# Side-chain replacements in a nanobody against an ASCH domain protein

The target was an ASCH domain-containing protein from Bacillota: MFALNFQSSHHEELLQSRIKNCTVRLGDLREVYAENSLVWITFGKKLSPRKKMYQAIIDKIHIKKFSQLTAEDLVHQNPTITTTEELIKFFETLYAKSISPNDIVSVIYFSEVLGE

The starting nanobody, numbered sequentially along its chain: QVQLQESGGGLVQAGGSLRLSCAASGNIFRYFDNGWYRQAPGKEREFVAAIDSGGSTNYADSVKGRFTISRDNAKNTVYLQMNSLKPEDTAVYYCASNDQLYWGQGTQVTVSS

In silico complex, binder last:
Amino acid sequence: MFALNFQSSHHEELLQSRIKNCTVRLGDLREVYAENSLVWITFGKKLSPRKKMYQAIIDKIHIKKFSQLTAEDLVHQNPTITTTEELIKFFETLYAKSISPNDIVSVIYFSEVLGE
Amino acid sequence: QVQLQESGGGLVQAGGSLRLSCAASGNIFRYFDNGWYRQAPGKEREFVAAIDSGGSTNYADSVKGRFTISRDNAKNTVYLQMNSLKPEDTAVYYCASNDQLYWGQGTQVTVSS
Repeated sequence: MFALNFQSSHHEELLQSRIKNCTVRLGDLREVYAENSLVWITFGKKLSPRKKMYQAIIDKIHIKKFSQLTAEDLVHQNPTITTTEELIKFFETLYAKSISPNDIVSVIYFSEVLGE
Repeated sequence: QVQLQESGGGLVQAGGSLRLSCAASGNIFRYFDNGWYRQAPGKEREFVAAIDSGGSTNYADSVKGRFTISRDNAKNTVYLQMNSLKPEDTAVYYCASNDQLYWGQGTQVTVSS
């Protein structure tokens, strides 16, 4: 079982309310986040201790270019990021590198697994 | 799914050096943050160092300038180079992978005065 980690306090709030059910990650991550596999949803700053929040199942993983992201992808990922250009800028800061609209991302949809 | 094996611990005199290794099984090691934690007798486990998939690092204040974390993605291995060792560094050192979901069994480091 792998971790799907989130860093910002805004994301933690969205995860607690269960509003956030999509994340966009750089690269092709299908061998890590296979559809119907279980993951831990975790929270913590990069390179720091992490907190387990809940278990989730990977509902779908789509491989797209940034230019192919839909409004639905963006709204479920983070409602405060409304355009692909905003997301590219965010990723350039996060990964400390230049990002092209032709770069590949994994669009990962997930739902909480209810139970003990 | 992921197995971690630490090596390189031992007994060393103060001022000496050791290099710890953590070998990970599997092809996905390179997608996650990896790190080192330590636990001295009677204390809680504490953060030592971490490295991300891109090579960015973070260190506890107590080891900055003396310890260096590195990774070799081709060998699925994380290293901790420990220089200028002090008796206070005596602990069991644990490798952690996949955002702390997986832990090694630990390797003992003992620094004698």

All structures and effects on binding described here came from prediction, not laboratory measurement.

Round 1. Grafting asparagine 98 to aspartate and aspartate 99 to arginine onto the starting nanobody, the first baseline, greatly loosened its predicted grip. In CDR3, Asn98 had packed against the target's Phe2, and Asp99 had formed a salt bridge with the target's Arg50. The variant had no reliable pose, possibly because arginine now faced a like charge.

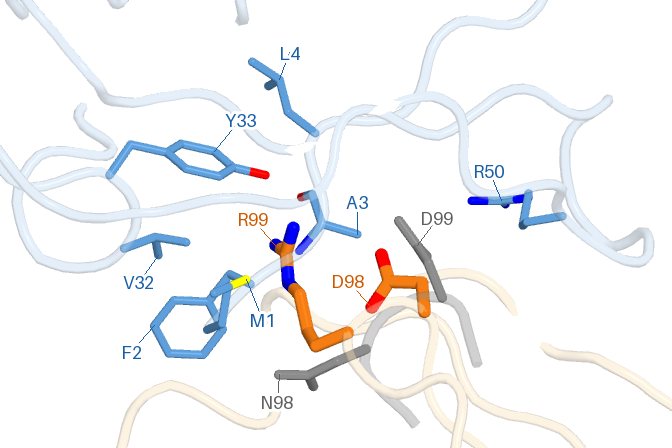
Aspartate 99 to arginine and asparagine 98 to aspartate, overlaid on the earlier pose near target Phe2 and Arg50, with old side chains gray, new ones orange and target residues blue. Only one of the repeated predictions is pictured each time, with dashes for its possible hydrogen bonds; some don't hold up in repeat predictions, and the text doesn't count them.

Round 2. For phenylalanine 32 to tryptophan, isoleucine 51 to threonine and aspartate 99 to glycine, the predicted verdict was an impaired binder. Phe32 in CDR1 had rested on the target's Phe2 and Val32, while Ile51 in CDR2 only grazed the target's Leu47. The new pose was uncertain, but glycine could not have kept the salt bridge.

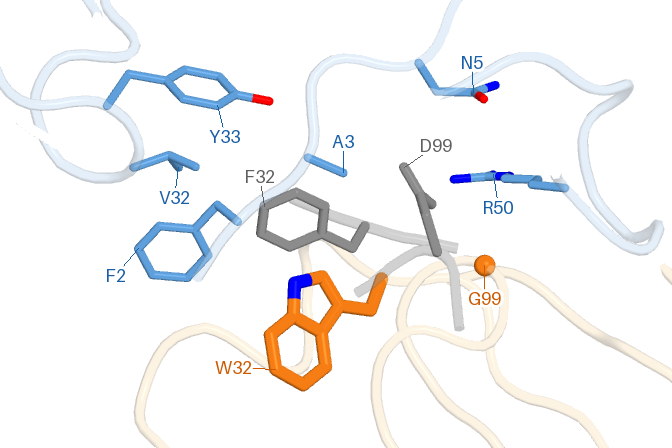
Phenylalanine 32 to tryptophan and aspartate 99 to glycine, near target Phe2, Val32 and Arg50.

Round 3. With isoleucine 51 to leucine and aspartate 99 to serine, predicted binding went sharply downward. No dependable pose emerged. Serine can hydrogen-bond but offers the target's Arg50 no opposite charge. Three losses suggested that Asp99 mattered, although it was never replaced alone.

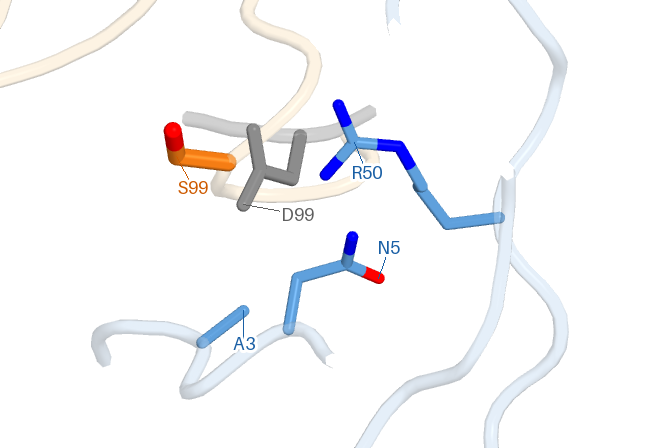
Aspartate 99 to serine, near target Ala3, Asn5 and Arg50.

Round 4. When isoleucine 51 to valine and glutamine 100 to proline were introduced, binding was predicted to weaken greatly. Gln100 in CDR3 had hydrogen-bonded to the target backbone at Ser48 and Arg50. Proline lacks a hydrogen-bond donor and constrains a loop, which may explain why the variant could not be placed with confidence.

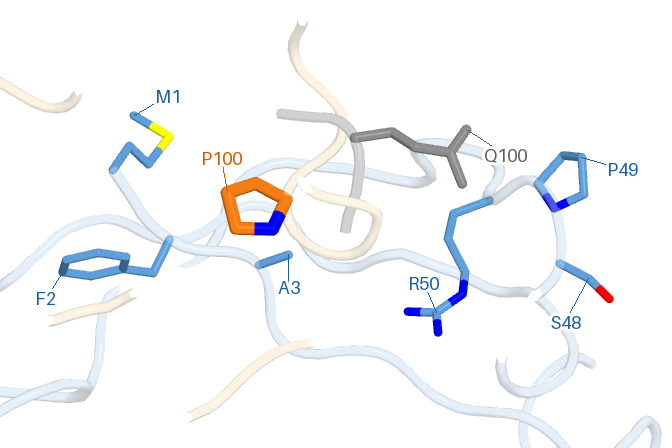
Glutamine 100 to proline, overlaid on the earlier pose near target Ser48, Pro49 and Arg50.

Round 5. Grafting asparagine 27 to glutamine, aspartate 52 to tyrosine and asparagine 98 to histidine onto the baseline severely loosened its modelled grip. Asn27 in CDR1 had only brushed the target, but Asp52 in CDR2 had a salt bridge with the target's Lys46. Tyrosine removed that charge, and histidine put a ring where Asn98 had met the target's Phe2. The unresolved pose left the cause open.

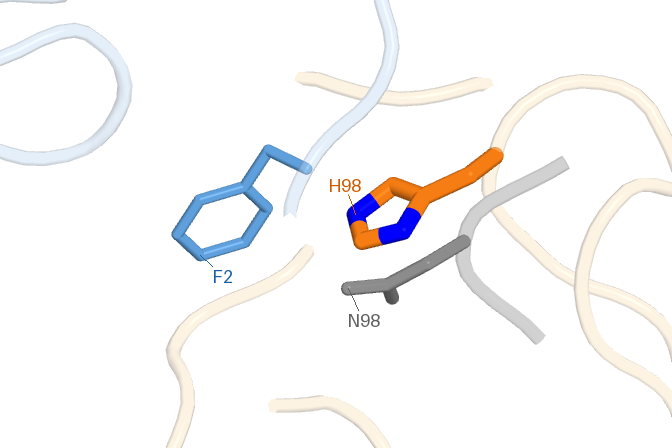
Asparagine 98 to histidine, beside target Phe2.

Round 6. The variant with isoleucine 28 to leucine, isoleucine 51 to phenylalanine and leucine 101 to threonine was predicted to be badly impaired. Ile28 in CDR1 had packed on the target's Phe2 and Val32, and Leu101 in CDR3 on its Phe2, Ala3 and Trp40. No trustworthy pose resulted. Threonine, smaller and more polar, probably suited that hydrophobic patch poorly.

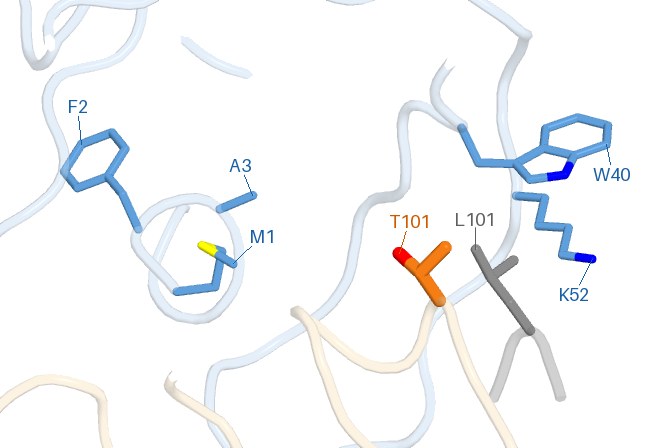
Leucine 101 to threonine, near target Phe2, Ala3 and Trp40.

Round 7. Aspartate 52 to isoleucine and tyrosine 102 to arginine sent predicted binding steeply downward. Isoleucine could not pair with the target's Lys46, and arginine displaced a CDR3 tyrosine that had hydrogen-bonded to the backbone of the target's Met1. Without a credible pose, neither replacement could be singled out.

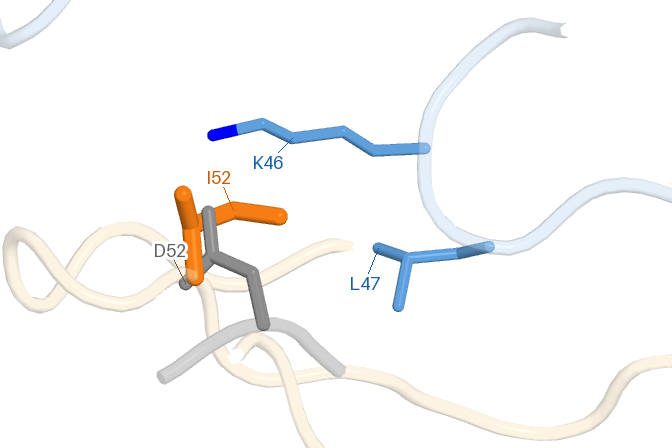
Aspartate 52 to isoleucine, beside target Lys46 and Leu47.

Round 8. Once tyrosine 31 to glutamate and isoleucine 51 to proline were introduced, binding was expected to be much weaker. Tyr31 in CDR1 had packed on the target's Leu29, Glu31 and Val32, and hydrogen-bonded to that Glu31. The variant's placement was unclear. Losing the ring could have cost packing, while proline may have distorted CDR2.

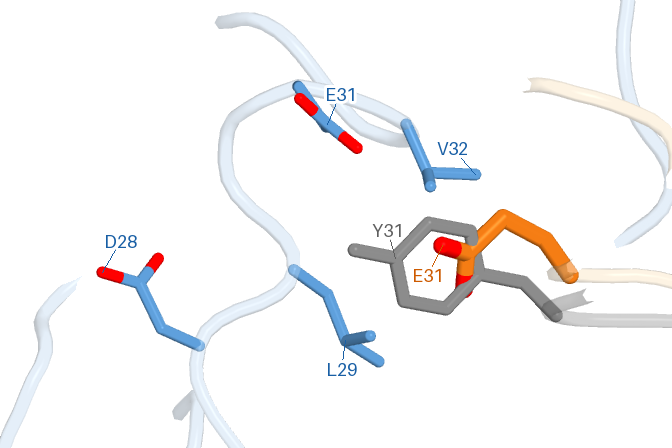
Tyrosine 31 to glutamate, overlaid on the earlier pose near target Leu29, Glu31 and Val32.

Round 9. Adding tyrosine 31 to arginine and aspartate 33 to tryptophan to the baseline greatly weakened its computed hold. Asp33 in CDR1 had bonded to the backbone of the target's Leu47 and formed a salt bridge with its Arg50. Arginine might have complemented the target's Glu31, yet no convincing pose appeared. The lost tyrosine or the bulky tryptophan could have been responsible.

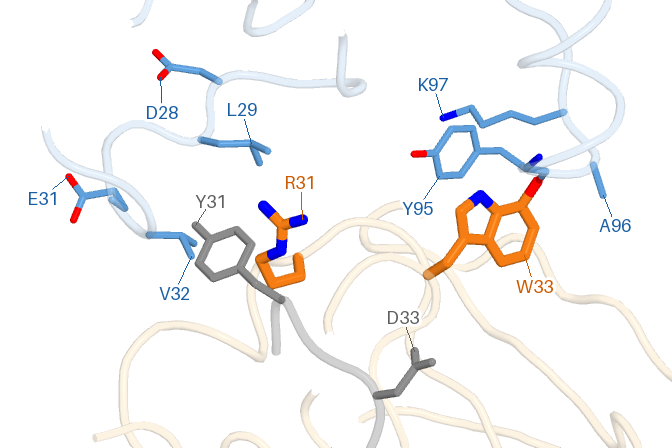
Tyrosine 31 to arginine and aspartate 33 to tryptophan, shown with target Leu29, Glu31, Val32 and Tyr95.

Round 10. For glutamine 100 to isoleucine and tyrosine 102 to methionine, the predicted verdict was an improved binder, and it became the baseline. The pose shifted. Ile100 gave up glutamine's hydrogen bonds, packed on the target's Phe2 and Val32, and made a backbone-to-backbone hydrogen bond with its Ala3. Met102 traded the bond to the target's Met1 for packing on Phe2. The binder's Arg30 and Tyr31 lost their polar links to the target's Glu31, but Tyr31 reached the target's Leu26 and Gly27. Better hydrophobic packing plausibly outweighed the losses.

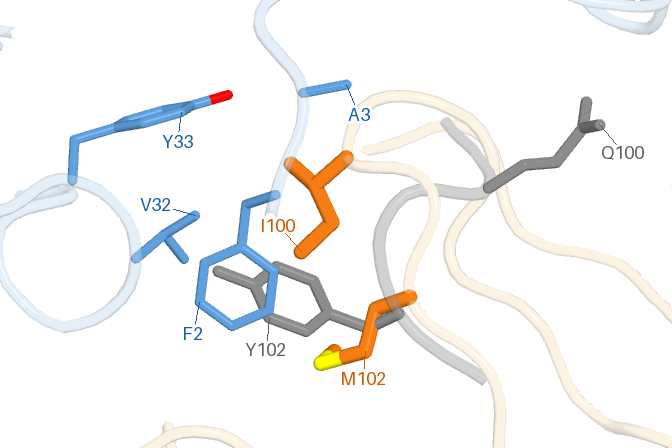
Glutamine 100 to isoleucine and tyrosine 102 to methionine, with the old binder overlaid on the new pose near target Phe2, Ala3 and Val32.

Round 11. With phenylalanine 32 to glycine and serine 56 to isoleucine, predicted binding fell far below the new baseline. Phe32 had by then settled on the target's Leu29 and Val32, whereas Ser56 in CDR2 hardly reached the target's Leu47. The pose became uncertain, perhaps because glycine left nothing to fill the ring's place.

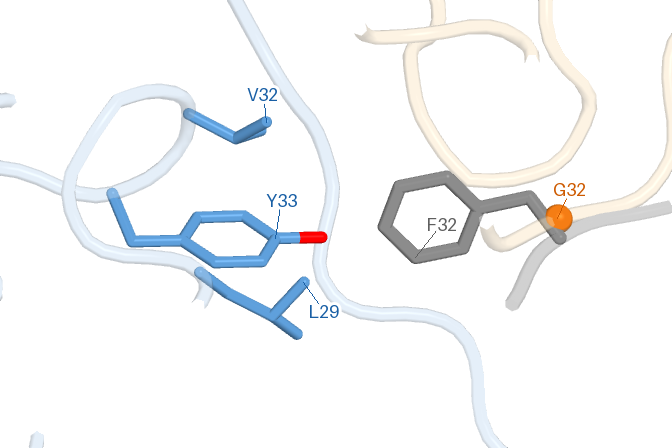
Phenylalanine 32 to glycine, near target Leu29, Val32 and Tyr33.

Round 12. When asparagine 58 to tryptophan and asparagine 98 to isoleucine were introduced, binding was predicted to improve, and both were kept. In CDR2, Asn58 had packed on the target's Leu47 and bonded to its backbone. Trp58 lost the bond but covered both Lys46 and Leu47. Ile98 lay against the target's Arg50, as Asn98 had since the pose shifted. The binder's Asp33 lost its hydrogen bond and salt bridge. Lysine and arginine have long nonpolar stems, so packing along them may have compensated.

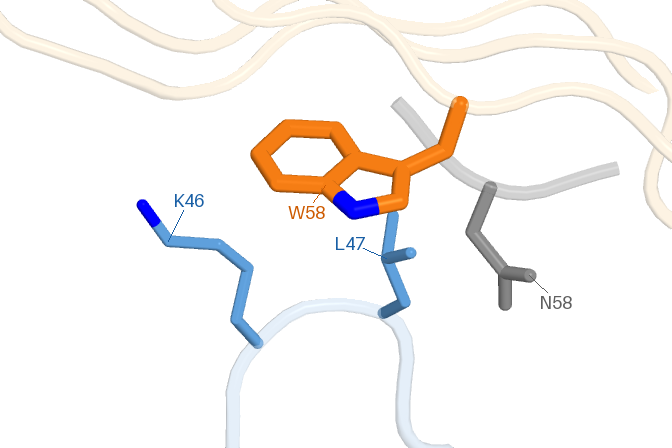
Asparagine 58 to tryptophan, beside target Lys46 and Leu47.

Round 13. Grafting isoleucine 100 to leucine and methionine 102 to tyrosine onto the baseline drastically loosened its predicted grip. No reliable pose remained. Leucine is as hydrophobic as isoleucine but branches farther from the backbone, so shape may have mattered against the target's Phe2 and Val32. Restoring tyrosine could equally have disturbed the packing that Met102 made on Phe2.

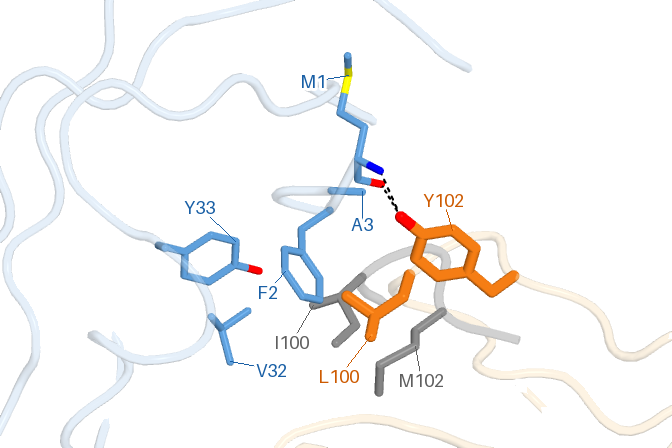
Isoleucine 100 to leucine and methionine 102 to tyrosine, near target Phe2, Ala3 and Val32.

Round 14. The variant with phenylalanine 29 to leucine, aspartate 33 to glutamine and serine 53 to valine was a better predicted binder and became the baseline. Position 29 in CDR1 made no lasting target contact before or after. Gln33 hydrogen-bonded to the backbone of the target's Lys46, a residue Asp33 had only skimmed. In CDR2, Ser53 had scarcely met the target's Tyr95, but Val53 packed on both Leu94 and Tyr95. The binder's Tyr31 gained a hydrogen bond to Tyr95 involving backbone atoms, while Asp52 lost its salt bridge. Reaching this helix may have helped, though no replacement was isolated.

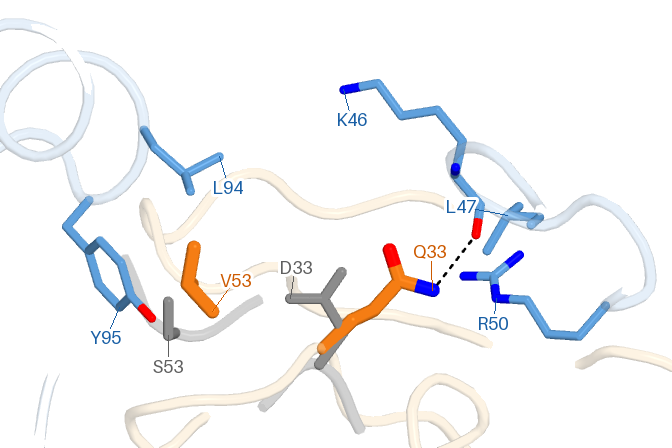
Serine 53 to valine and aspartate 33 to glutamine, near target Lys46, Leu94 and Tyr95.

Round 15. Phenylalanine 32 to tryptophan, glycine 54 to leucine and isoleucine 98 to threonine drove predicted binding far downward. The pose was indeterminate. Tryptophan may have crowded the target's Leu29 and Val32, and threonine offered its Arg50 less nonpolar surface. Gly54 in CDR2 had sat at the edge of the target's Leu94, Tyr95 and Ala96, perhaps with no room for leucine.

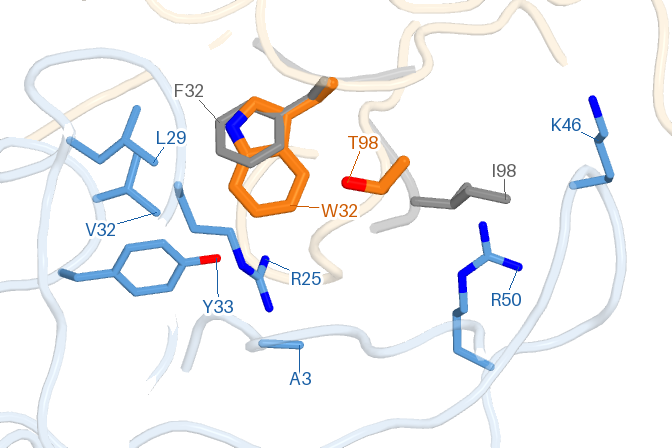
Phenylalanine 32 to tryptophan and isoleucine 98 to threonine, overlaid on the earlier pose near target Leu29, Val32 and Arg50.

Round 16. When tyrosine 31 to phenylalanine and isoleucine 100 to tryptophan were introduced, binding was predicted to weaken severely. Tyr31 had packed on the target's Leu26, Gly27 and Leu29, and phenylalanine kept the ring but dropped the hydroxyl. Tryptophan was much larger than the isoleucine beside the target's Ala3 and Val32. Crowding was plausible, but no dependable pose confirmed it.

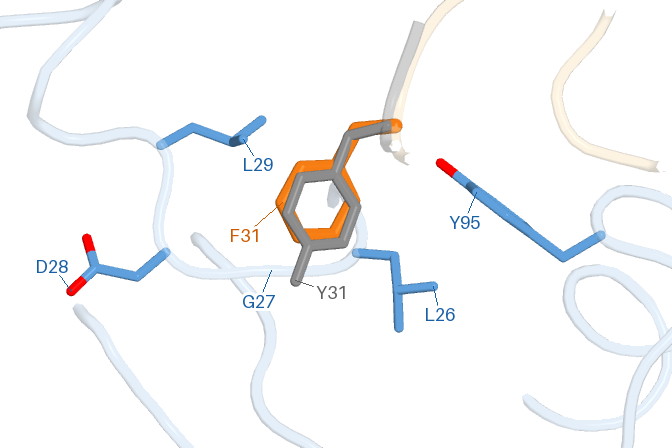
Tyrosine 31 to phenylalanine, overlaid on the earlier pose near target Leu26, Gly27, Leu29 and Tyr95.

The best design came from round 14 and carried the replacements of rounds 10, 12 and 14. It was predicted to bind far better than the start, with a confidently modelled interface: QVQLQESGGGLVQAGGSLRLSCAASGNILRYFQNGWYRQAPGKEREFVAAIDVGGSTWYADSVKGRFTISRDNAKNTVYLQMNSLKPEDTAVYYCASIDILMWGQGTQVTVSS

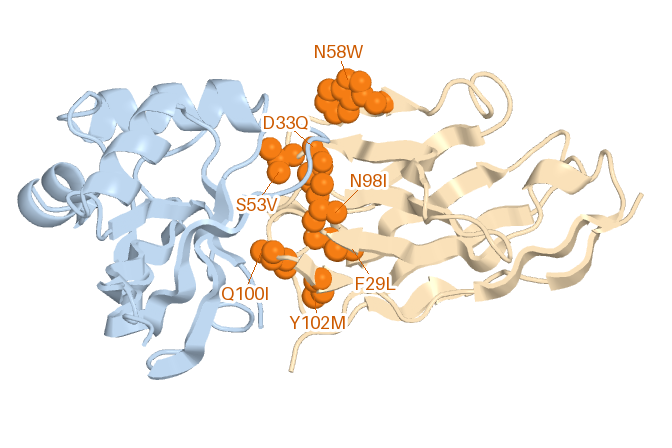
The final complex, with the target pale blue, the binder pale orange and side chains differing from the start as orange spheres.

The predictions favored closely fitted hydrophobic side chains. The binder's Ile100, Leu101 and Met102 covered the target's Phe2, Ala3, Val32 and Trp40, while its Ile28, Tyr31 and Phe32 lay on the target's Leu26, Gly27, Leu29 and Val32. Its aromatic Trp58 and framework Phe47 met the target's Leu47, and the compact Val53 reached the target's Leu94 and Tyr95. The target's Arg50 was served by the nonpolar Ile98 and the acidic Asp99, which also hydrogen-bonded to the target's Asn5. The neutral Gln33 bonded to the target backbone at Lys46.

The predictions disfavored variants that removed the binder's charge at 99, replaced Tyr31, Phe32 or Ile51, shrank Leu101, or put proline, leucine or tryptophan at 100. Salt bridges to the target's Glu31 and Lys46 appeared dispensable when packing grew elsewhere. Every round combined replacements, so these preferences remained inferences about individual positions.